Target, a BON domain-containing protein from Planctomycetaceae: MDGNKTEVAGSVSESIEKVVEMRTGGSVRDLRVDVNDHLIIISGHTNTYYAKQLASHAALDAVEDRECVTVTNDIEVA

Starting antibody Fv, numbered sequentially along each chain: VH: EVQLQQSGAELVKPGASVKISCKASGYTFTSFYMNWVKQSRGKSLEWIGYINPGNGNTNYNQRFKGKATLTVDKSSSTAYIQLNSLTSEDSAVYYCARNPSLLPRVMEYWGQGTSVTVSS VL: DIVMTQTTSSLSASLGDRVTISCRASQDVIYLLNWYQQKPDGTVKLLLYYVLLLNSGVPSRFSGSGSGTDYSLTISNLEPEDIATYYCQQVRKRPSTFGGGTKLEIK

Folding the sequences together gives this model.
């Protein structure tokens, strides 16, 4: 799904979520990104391990100091 | 409200050094990275680097290593850039800019800029 | 380094116009691209980050688009306060780099 509409993000979580959505081409259904301190949790549903793996890379690309951040990818692959 | 107040304009001779301050207020100084940006007259912006005020760690654009040194004073909530061995190429406006959390290269708040003029 | 190019260095438009400012990267920046406004007095503000995310307090007449190496900033219904120079910035790779700027003037 094309995510080309300009919008206001209310949080760092929403900012990273939008980047993941754009990078995965909307292929992760019910995508959620939660950021608490240095922990990033990604959840949703997709059909391929490629999209799941890309979501992790997208989240890491959006943050600085990726060595100080832990990504937990809870996306379910059907 | 977040404010970044920079020190005043500098007129300096070639070979000298200058130190520019950026006093932060309206937020927890140690929780956000501070970036520095150079703008030469009539030119684009160049990212110099950032400093994490919590631990003093820095990241520099390779083009500015040896030219610029970034430091902080936590007790006064002030960030500094020192420019060494000045030449006419260093004449520019220098900005400090603060990020949102975790996104240090997204420069949300900017100081007013400090003009440095190097004249021979 | 990733080179950011804004081919149009200066642009004149009338009040109420829709204006589009282009930015091209020397390699894919994967939506990690921001836009800044610099007023004539030197004041710099963040407009958009990550292509589509509007900074707090920025009017909704500003919008972003693009992917890969080609990105754009659009200002709908141009207002006098929009007289400024606009810069894109990539944040995919260090060092972060800026376009050369597009100066917007009102006829």
């Amino acid at each position: 799904m094309d995510g080309n509409k300009t919008e206001v993000a209310g949080s760092v979580s929403e900012s990273i979520e939008k980047v993941v959505e754009m990078r995965t081409g909307g292929s992760v259904r019910d995508l959620r990104v939660d950021v608490n301190d240095h922990l990033i949790i990604i959840s949703g549903h997709t059909n391929t391990y490629y999209a799941k793996q890309l979501a992790s890379h997208a989240a890491l690309d959006a943050v600085e100091d990726r060595e100080c951040v832990t990504v937990t990818n809870d996306i379910e692959v059907a | 409200e977040v404010q970044l107040q920079q020190s005043g304009a500098e007129l300096v001779k070639p070979g000298a050094s200058v130190k520019i301050s950026c006093k932060a207020s309206g937020y927890t100084f140690t929780s956000f990275y501070m970036n520095w940006v150079k703008q030469s007259r009539g030119k684009s912006l160049e990212w110099i680097g950032y400093i994490n005020p919590g631990n003093g760690n820095t990241n520099y654009n390779q083009r500015f290593k040896g030219k610029a040194t970034l430091t902080v004073d936590k007790s006064s909530s002030t960030a500094y850039i020192q420019l060494n061995s000045l030449t006419s190429e260093d004449s520019a406006v220098y900005y400090c800019a603060r990020n949102p959390s975790l996104l240090p290269r997204v420069m949300e708040y900017w100081g007013q800029g400090t003009s440095v003029t190097v004249s021979s | 380094d990733i080179v950011m190019t804004q081919t149009t260095s200066s642009l004149s438009a009338s009040l109420g116009d829709r204006v589009t400012i282009s930015c091209r990267a020397s390699q894919d920046v994967i939506y990690l691209l921001n836009w800044y406004q610099q007023k004539p007095d030197g004041t710099v503000k963040l407009l958009l980050y990550y292509v589509l995310l509007l900074n707090s307090g920025v009017p909704s007449r500003f919008s972003g688009s693009g992917s890969g190496t080609d990105y754009s900033l659009t200002i709908s219904n141009l207002e006098p306060e929009d007289i400024a120079t606009y810069y894109c910035q990539q944040v995919r790779k260090r060092p972060s780099t800026f376009g050369g700027g597009t100066k917007l003037e009102i006829k």

Every structure and binding outcome here comes from prediction, and none from measurement.

## Trial 1: light 53

The light Leu53Ile substitution was predicted to be about neutral for affinity. In CDR-L2, isoleucine lay against target Ala9, Ser15 and Lys18 just as leucine had, suggesting that either branched shape suited this junction of loop and helix. The starting design was kept.

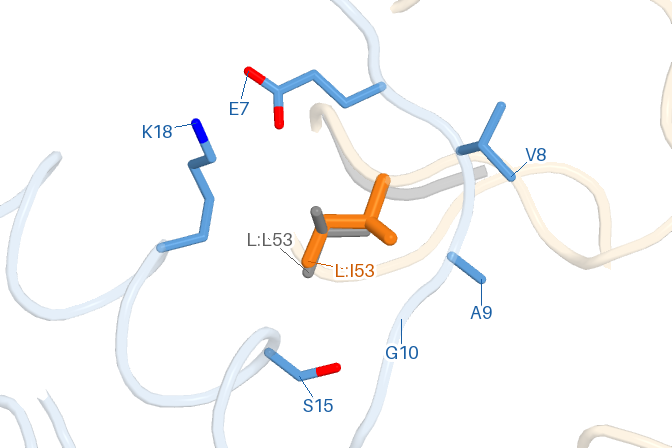
Light Leu53Ile near target Ala9, Ser15 and Lys18, with the old side chain gray, the new one orange and the target blue. Each close-up shows one of several predicted models, with close polar atoms joined by dashes; the description keeps to bonds found in a majority of the models.

## Trial 2: heavy 50 and 102

For this binder, heavy Tyr50Thr + Leu102Trp was roughly binding-neutral in the prediction. The short threonine in CDR-H2 lost tyrosine's hydrogen bond to target Glu64. In CDR-H3, tryptophan traded target Val12 for His38 and Val69 while preserving the backbone bond to Glu64. Gains and losses may have cancelled, and neither change was retained.

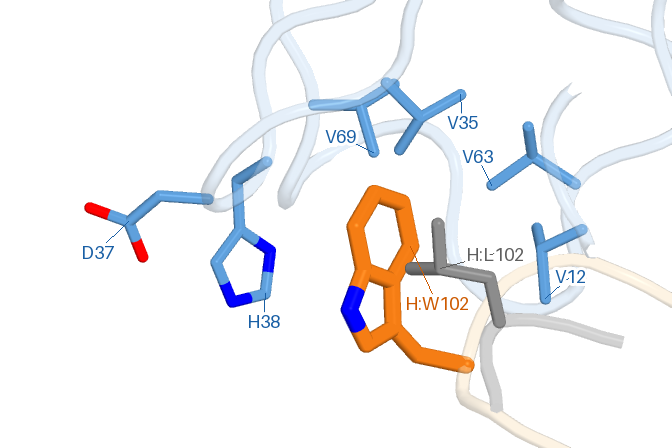
Heavy Leu102Trp with target Val12, His38 and Val69.

## Trial 3: light 30 and 52

Here is what light Ile30Val + Leu52Ile did: it raised predicted affinity. The smaller valine in CDR-L1 kept target Arg23 but let go of Asp61. Light Ile52 preserved leucine's packing against target Asn4, Lys5, Lys18 and Met22 and its backbone bond to Glu7, and added Thr6. A closer fit to that loop may have helped, though neither change was isolated. The pair became the best design so far.

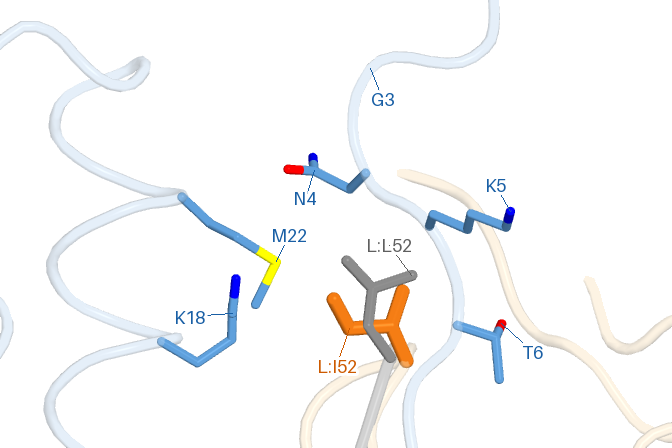
Light Leu52Ile among target Asn4, Lys5, Thr6, Lys18 and Met22.

## Trial 4: light 49 and 53

Light Tyr49Asn + Leu53Ser left the antibody a much weaker predicted binder. At framework position 49, asparagine still hydrogen-bonded to target Ser15 but lacked the ring's packing on Ala9 and Ser15. Serine lost target Glu7 and Ala9 and only grazed Ser15 and Lys18, while light Ile52 lost its backbone bond to Glu7. Small polar side chains apparently left this patch underfilled. Both changes were dropped.

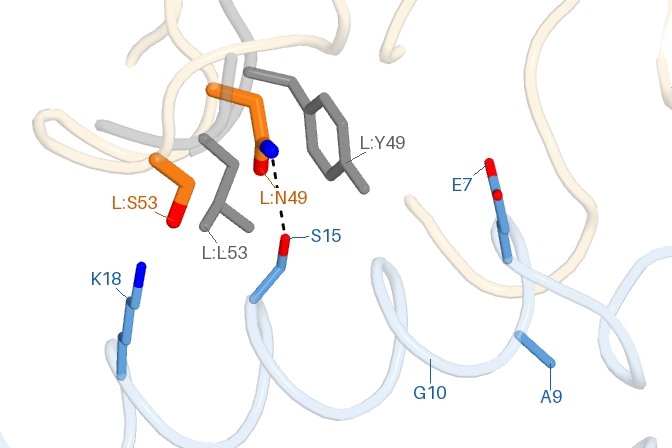
Light Tyr49Asn + Leu53Ser beside target Glu7, Ala9, Ser15 and Lys18.

## Trial 5: heavy 105 and light 31

When heavy Arg105Lys + light Tyr31Met was modeled, the complex was strongly destabilized. Arginine had hardly reached target Glu64, whereas lysine lay along Ala62, Val63 and Glu64 and hydrogen-bonded to the Asp61 backbone. Methionine kept target Met22 but lost tyrosine's contact with Arg23, and light Leu32 lost target Val19. The thinner CDR-L1 packing was a plausible cause, but this trial could not separate the changes. The pair was set aside.

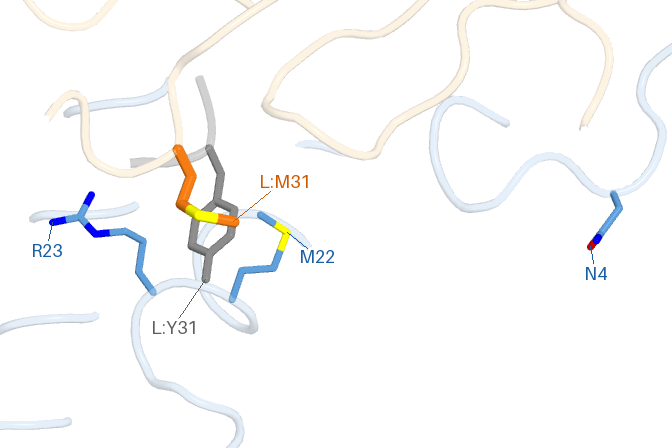
Light Tyr31Met next to target Met22 and Arg23.

## Trial 6: light 32

For predicted binding, light Leu32Tyr was harmful. Tyrosine kept leucine's contacts with target Val19, Asp61 and Ala62 and added hydrogen bonds to Arg23 and the Ala58 backbone. Heavy Tyr50 lost its hydrogen bond to target Glu64, but the contacts did not readily explain the decline. Leucine stayed.

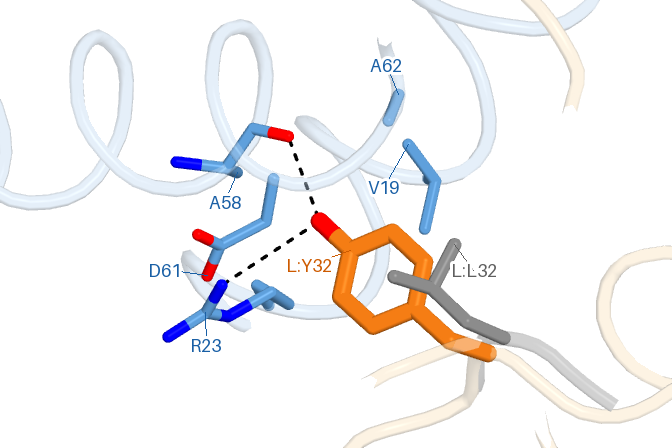
Light Leu32Tyr among target Val19, Arg23, Ala58, Asp61 and Ala62.

## Trial 7: heavy 104

The heavy Pro104Leu substitution enhanced predicted affinity. Proline had rested on target Ala62, Val63 and Glu64; leucine instead met Val12, Ser15 and Ile16 on a target helix. Heavy Leu103 gained a backbone bond to target Glu64, and heavy Arg105 a hydrogen bond to the Asp61 backbone. Leucine probably covered the largely nonpolar helix face while removing proline let CDR-H3 settle. This became the best design so far.

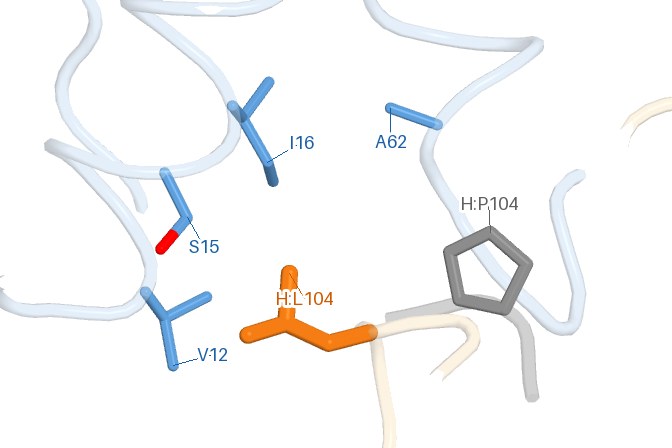
Heavy Pro104Leu near target Val12, Ser15, Ile16 and Ala62, with the old binder laid onto the new pose.

## Trial 8: light 49 and 52

For this binder, light Tyr49Leu + Ile52His greatly hindered predicted binding. Leucine had no hydroxyl to bond with target Ser15 and lost Ala9 too. Histidine merely brushed target Met22, giving up isoleucine's packing and the backbone bond to Glu7. Either loss could have loosened the hold on the target's N-terminal loop, and neither change was kept.

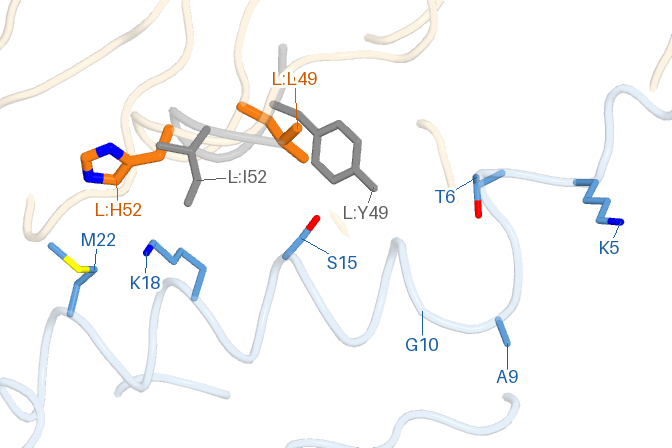
Light Tyr49Leu + Ile52His near target Thr6, Ala9, Ser15, Lys18 and Met22.

## Trial 9: heavy 50 and light 52

Heavy Tyr50Phe + light Ile52Thr had this effect: it lowered predicted affinity. Phenylalanine packed against target Glu64 as tyrosine had. Threonine, branched like isoleucine but smaller and polar, lost target residues 4–7 and kept only faint contact with Lys18 and Met22. The pose shifted as well. The contacts pointed toward threonine without proving it responsible, and the pair was discarded.

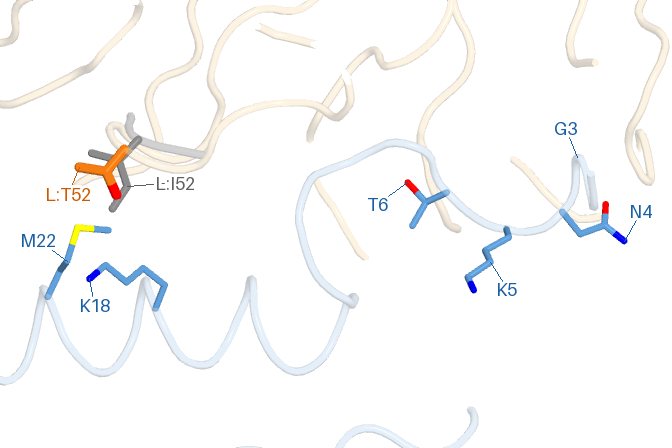
Light Ile52Thr with target Asn4, Lys5, Thr6, Lys18 and Met22.

## Trial 10: heavy 50 and light 50

Heavy Tyr50Leu + light Tyr50Gln left the antibody a far weaker binder by prediction. The heavy tyrosine had leaned on target Glu64, and the light one had covered Val19 and hydrogen-bonded to the Ala62 backbone. No reliable pose emerged, so the new contacts were unknown. Both tyrosines stayed.

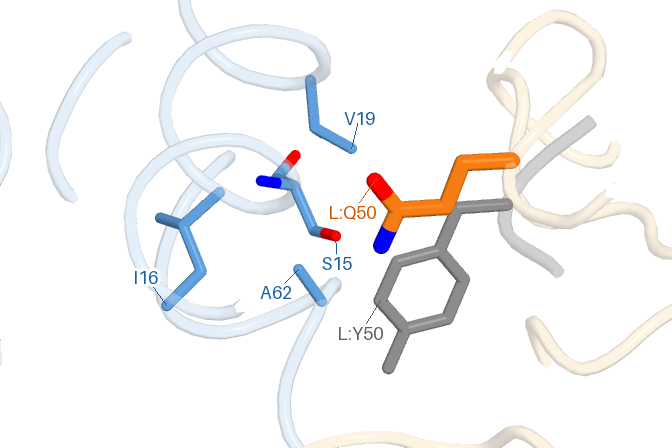
Light Tyr50Gln with target Ser15, Ile16, Val19 and Ala62.

## Trial 11: light 53 and 54

When light Leu53Phe + Leu54Ile was modeled, the complex was greatly destabilized. Phenylalanine held target Ser15 and Lys18 but lost Glu7 and Ala9. Light Leu54 had packed on target Val8 and paired backbones with Glu7 and Ala9; isoleucine made no lasting contact. The ring's bulk or isoleucine's branching near the backbone may have disturbed this strand-like pairing. Neither was carried forward.

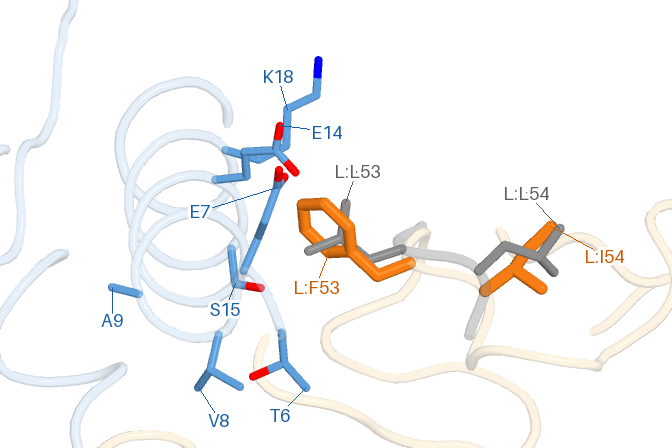
Light Leu53Phe + Leu54Ile along target Glu7, Val8, Ala9, Ser15 and Lys18.

## Trial 12: light 53

For predicted binding, light Leu53His was very harmful. Leucine had sat among target Glu7, Ala9, Ser15 and Lys18, and with histidine the complex could not be modeled with confidence. A flat, polar ring presumably fitted poorly where a branched aliphatic side chain had served. Leucine remained.

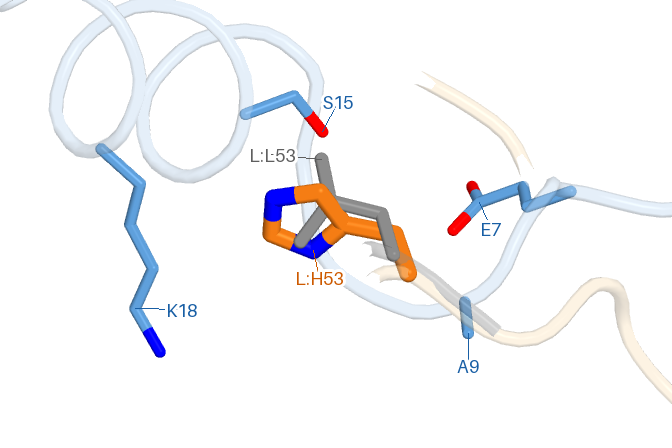
Light Leu53His with target Glu7, Ala9, Ser15 and Lys18.

## Trial 13: light 52

The light Ile52Val substitution was essentially neutral for predicted affinity. Valine lost target Thr6 but retained Asn4, Lys5, Lys18, Met22 and the backbone bond to Glu7. Since the similarly sized threonine had not held these, nonpolar character seemed to matter more than length. Isoleucine was kept.

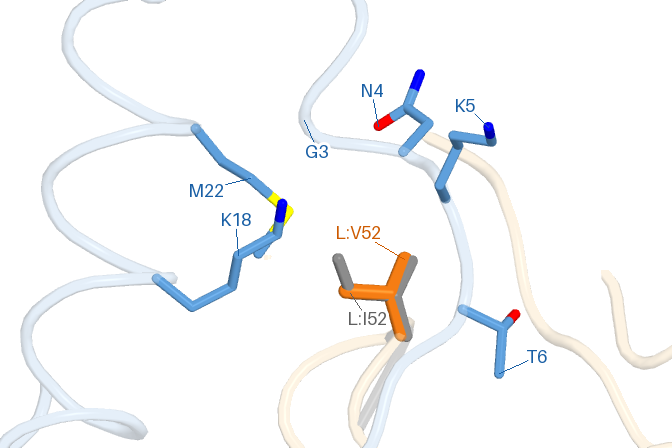
Light Ile52Val among target Asn4, Lys5, Thr6, Lys18 and Met22.

## Trial 14: light 32

For this binder, light Leu32Met severely hindered predicted binding. Methionine kept target Val19 but lost Asp61 and Ala62, and CDR-L2 contacts with target Thr6 and Ala9 fell away. With tyrosine also unfavorable, the site appeared to prefer leucine's compact, branched shape. The change was dropped.

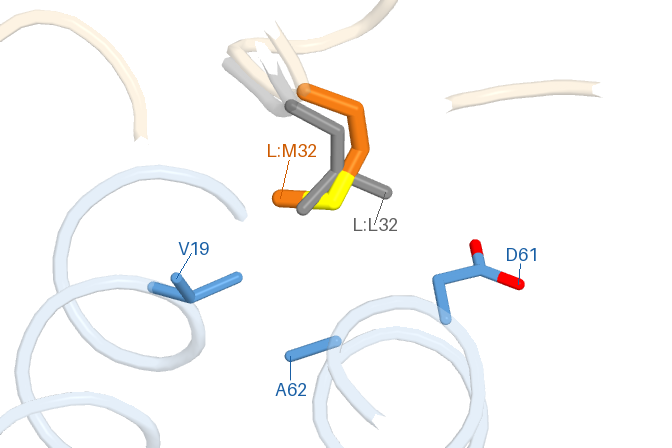
Light Leu32Met beside target Val19, Asp61 and Ala62.

## Trial 15: heavy 105 and light 30

Here is what heavy Arg105Lys + light Val30Ile did: it raised predicted affinity. Lysine matched arginine's hydrogen bond to the target Asp61 backbone and its packing on Ala62, Val63 and Glu64. Restoring isoleucine recovered contact with target Asp61, and heavy Tyr50 regained its hydrogen bond to target Glu64. Neither change could take sole credit, but lysine's presence here cast more suspicion on light Tyr31Met in trial 5. The pair became the best design so far.

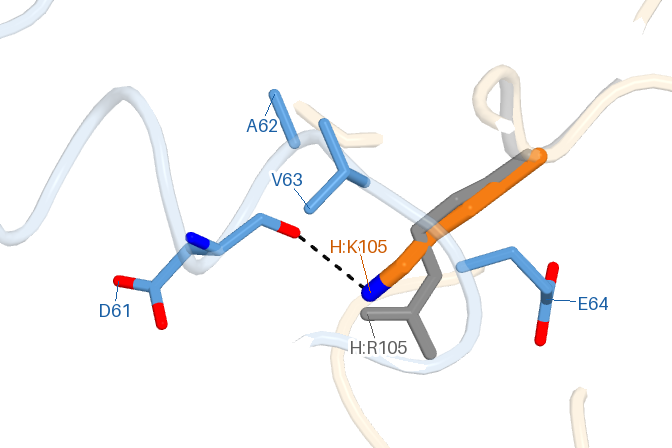
Heavy Arg105Lys along target Asp61, Ala62, Val63 and Glu64.

## Trial 16: heavy 102 and light 31

Heavy Leu102Arg + light Tyr31Leu left the antibody a weaker predicted binder. Arginine formed a salt bridge with target Asp37, where leucine had only skimmed Glu64. Light Leu31 touched target Met22 and Arg23 as tyrosine had, while heavy Tyr50 lost its hydrogen bond to target Glu64. The cause was unclear from the contacts, and neither change was retained.

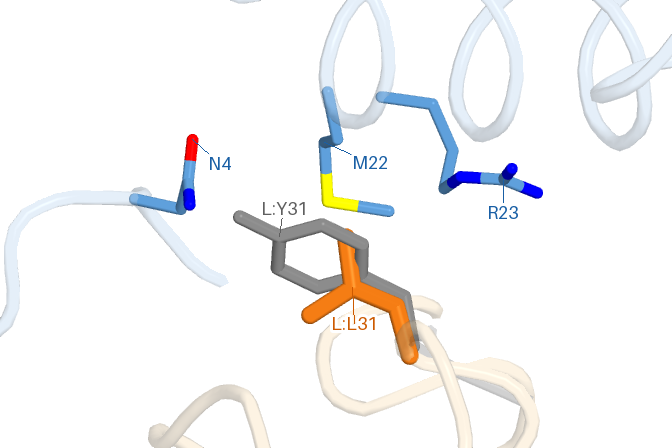
Light Tyr31Leu next to target Met22 and Arg23.

## Trial 17: light 31 and 53

When light Tyr31Phe + Leu53Phe was modeled, the complex was sharply destabilized. Light Phe31 preserved contact with target Met22 and Arg23. Light Phe53 again lost target Glu7 and Ala9, and neighboring Ile52 lost target Met22. The echo of trial 11 suggested that the ring at 53 fitted badly, though the missing hydroxyl at 31 may have contributed. The pair was discarded.

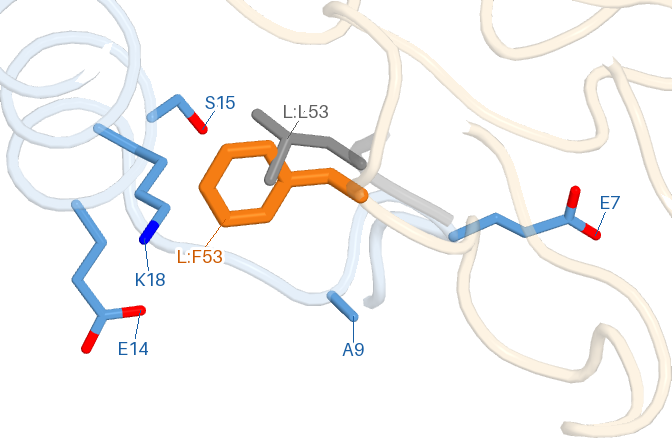
Light Leu53Phe with target Glu7, Ala9, Ser15 and Lys18.

## Trial 18: heavy 108 and light 53

For predicted binding, heavy Glu108Ala + light Leu53Ile was largely inconsequential. Neither residue at heavy 108 in CDR-H3 engaged the target steadily. Isoleucine kept target Ser15 and Lys18 but lost Glu7 and Ala9. Phenylalanine had lost those too, so that loss alone could not explain the poor results with the ring. Neither change was adopted.

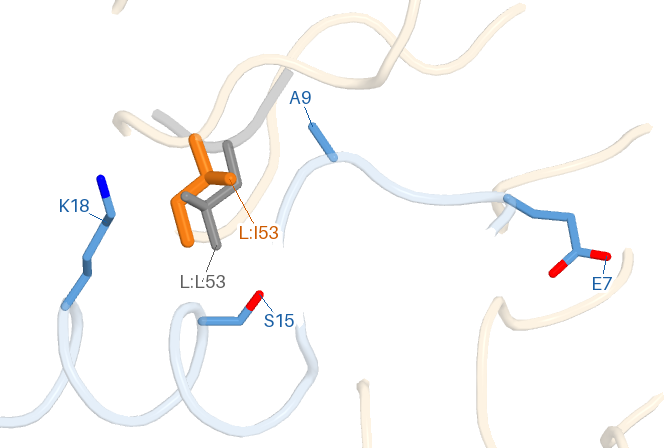
Light Leu53Ile near target Glu7, Ala9, Ser15 and Lys18.

## The final design

The best design overall came from trial 15: VH: EVQLQQSGAELVKPGASVKISCKASGYTFTSFYMNWVKQSRGKSLEWIGYINPGNGNTNYNQRFKGKATLTVDKSSSTAYIQLNSLTSEDSAVYYCARNPSLLLKVMEYWGQGTSVTVSS VL: DIVMTQTTSSLSASLGDRVTISCRASQDVIYLLNWYQQKPDGTVKLLLYYVILLNSGVPSRFSGSGSGTDYSLTISNLEPEDIATYYCQQVRKRPSTFGGGTKLEIK

It differed from the start by heavy Pro104Leu + Arg105Lys and light Leu52Ile, with light 30 back at isoleucine. It was predicted to bind far better than the start, with a confidently modeled interface.

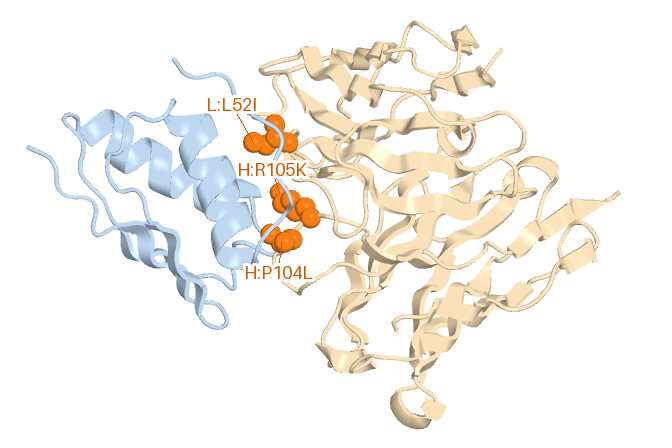
The final complex, with the target pale blue, the binder pale orange and side chains that differ from the start as orange spheres.

## What the target wants

The predictions favored a light-chain CDR-L2 whose backbone paired with target Glu7 and Ala9, with branched aliphatic side chains filling the space between that loop and the Ser15–Met22 helix. That meant isoleucine or valine at light 52, leucine or isoleucine at 53, and leucine at 54. Polar residues at 52 or 53 and rings at 53 appeared only in poorer designs, although only light Leu53His was tested alone.

Along the helices, the predictions favored light Leu32 against target Asp61 and Ala62, over both tyrosine and methionine. Tyrosines at light 31, 49 and 50 were best left in place, covering target Met22 and Arg23, Ser15, and Val19 respectively, though they were only ever replaced in paired changes.

In the heavy chain, the clearest predicted gain from a single change was leucine in place of proline at 104, facing target Val12 and Ser15. The acidic target Glu64–Asp65 loop was held by hydrogen bonds from heavy Tyr33, Tyr50 and the Leu103 backbone and by salt bridges from light Arg94, with heavy Lys105 alongside. Added polar contacts, as with light Tyr32 or heavy Arg102, did not ensure improvement. Overall, the predictions favored well-fitted nonpolar packing that left the backbone pairing intact.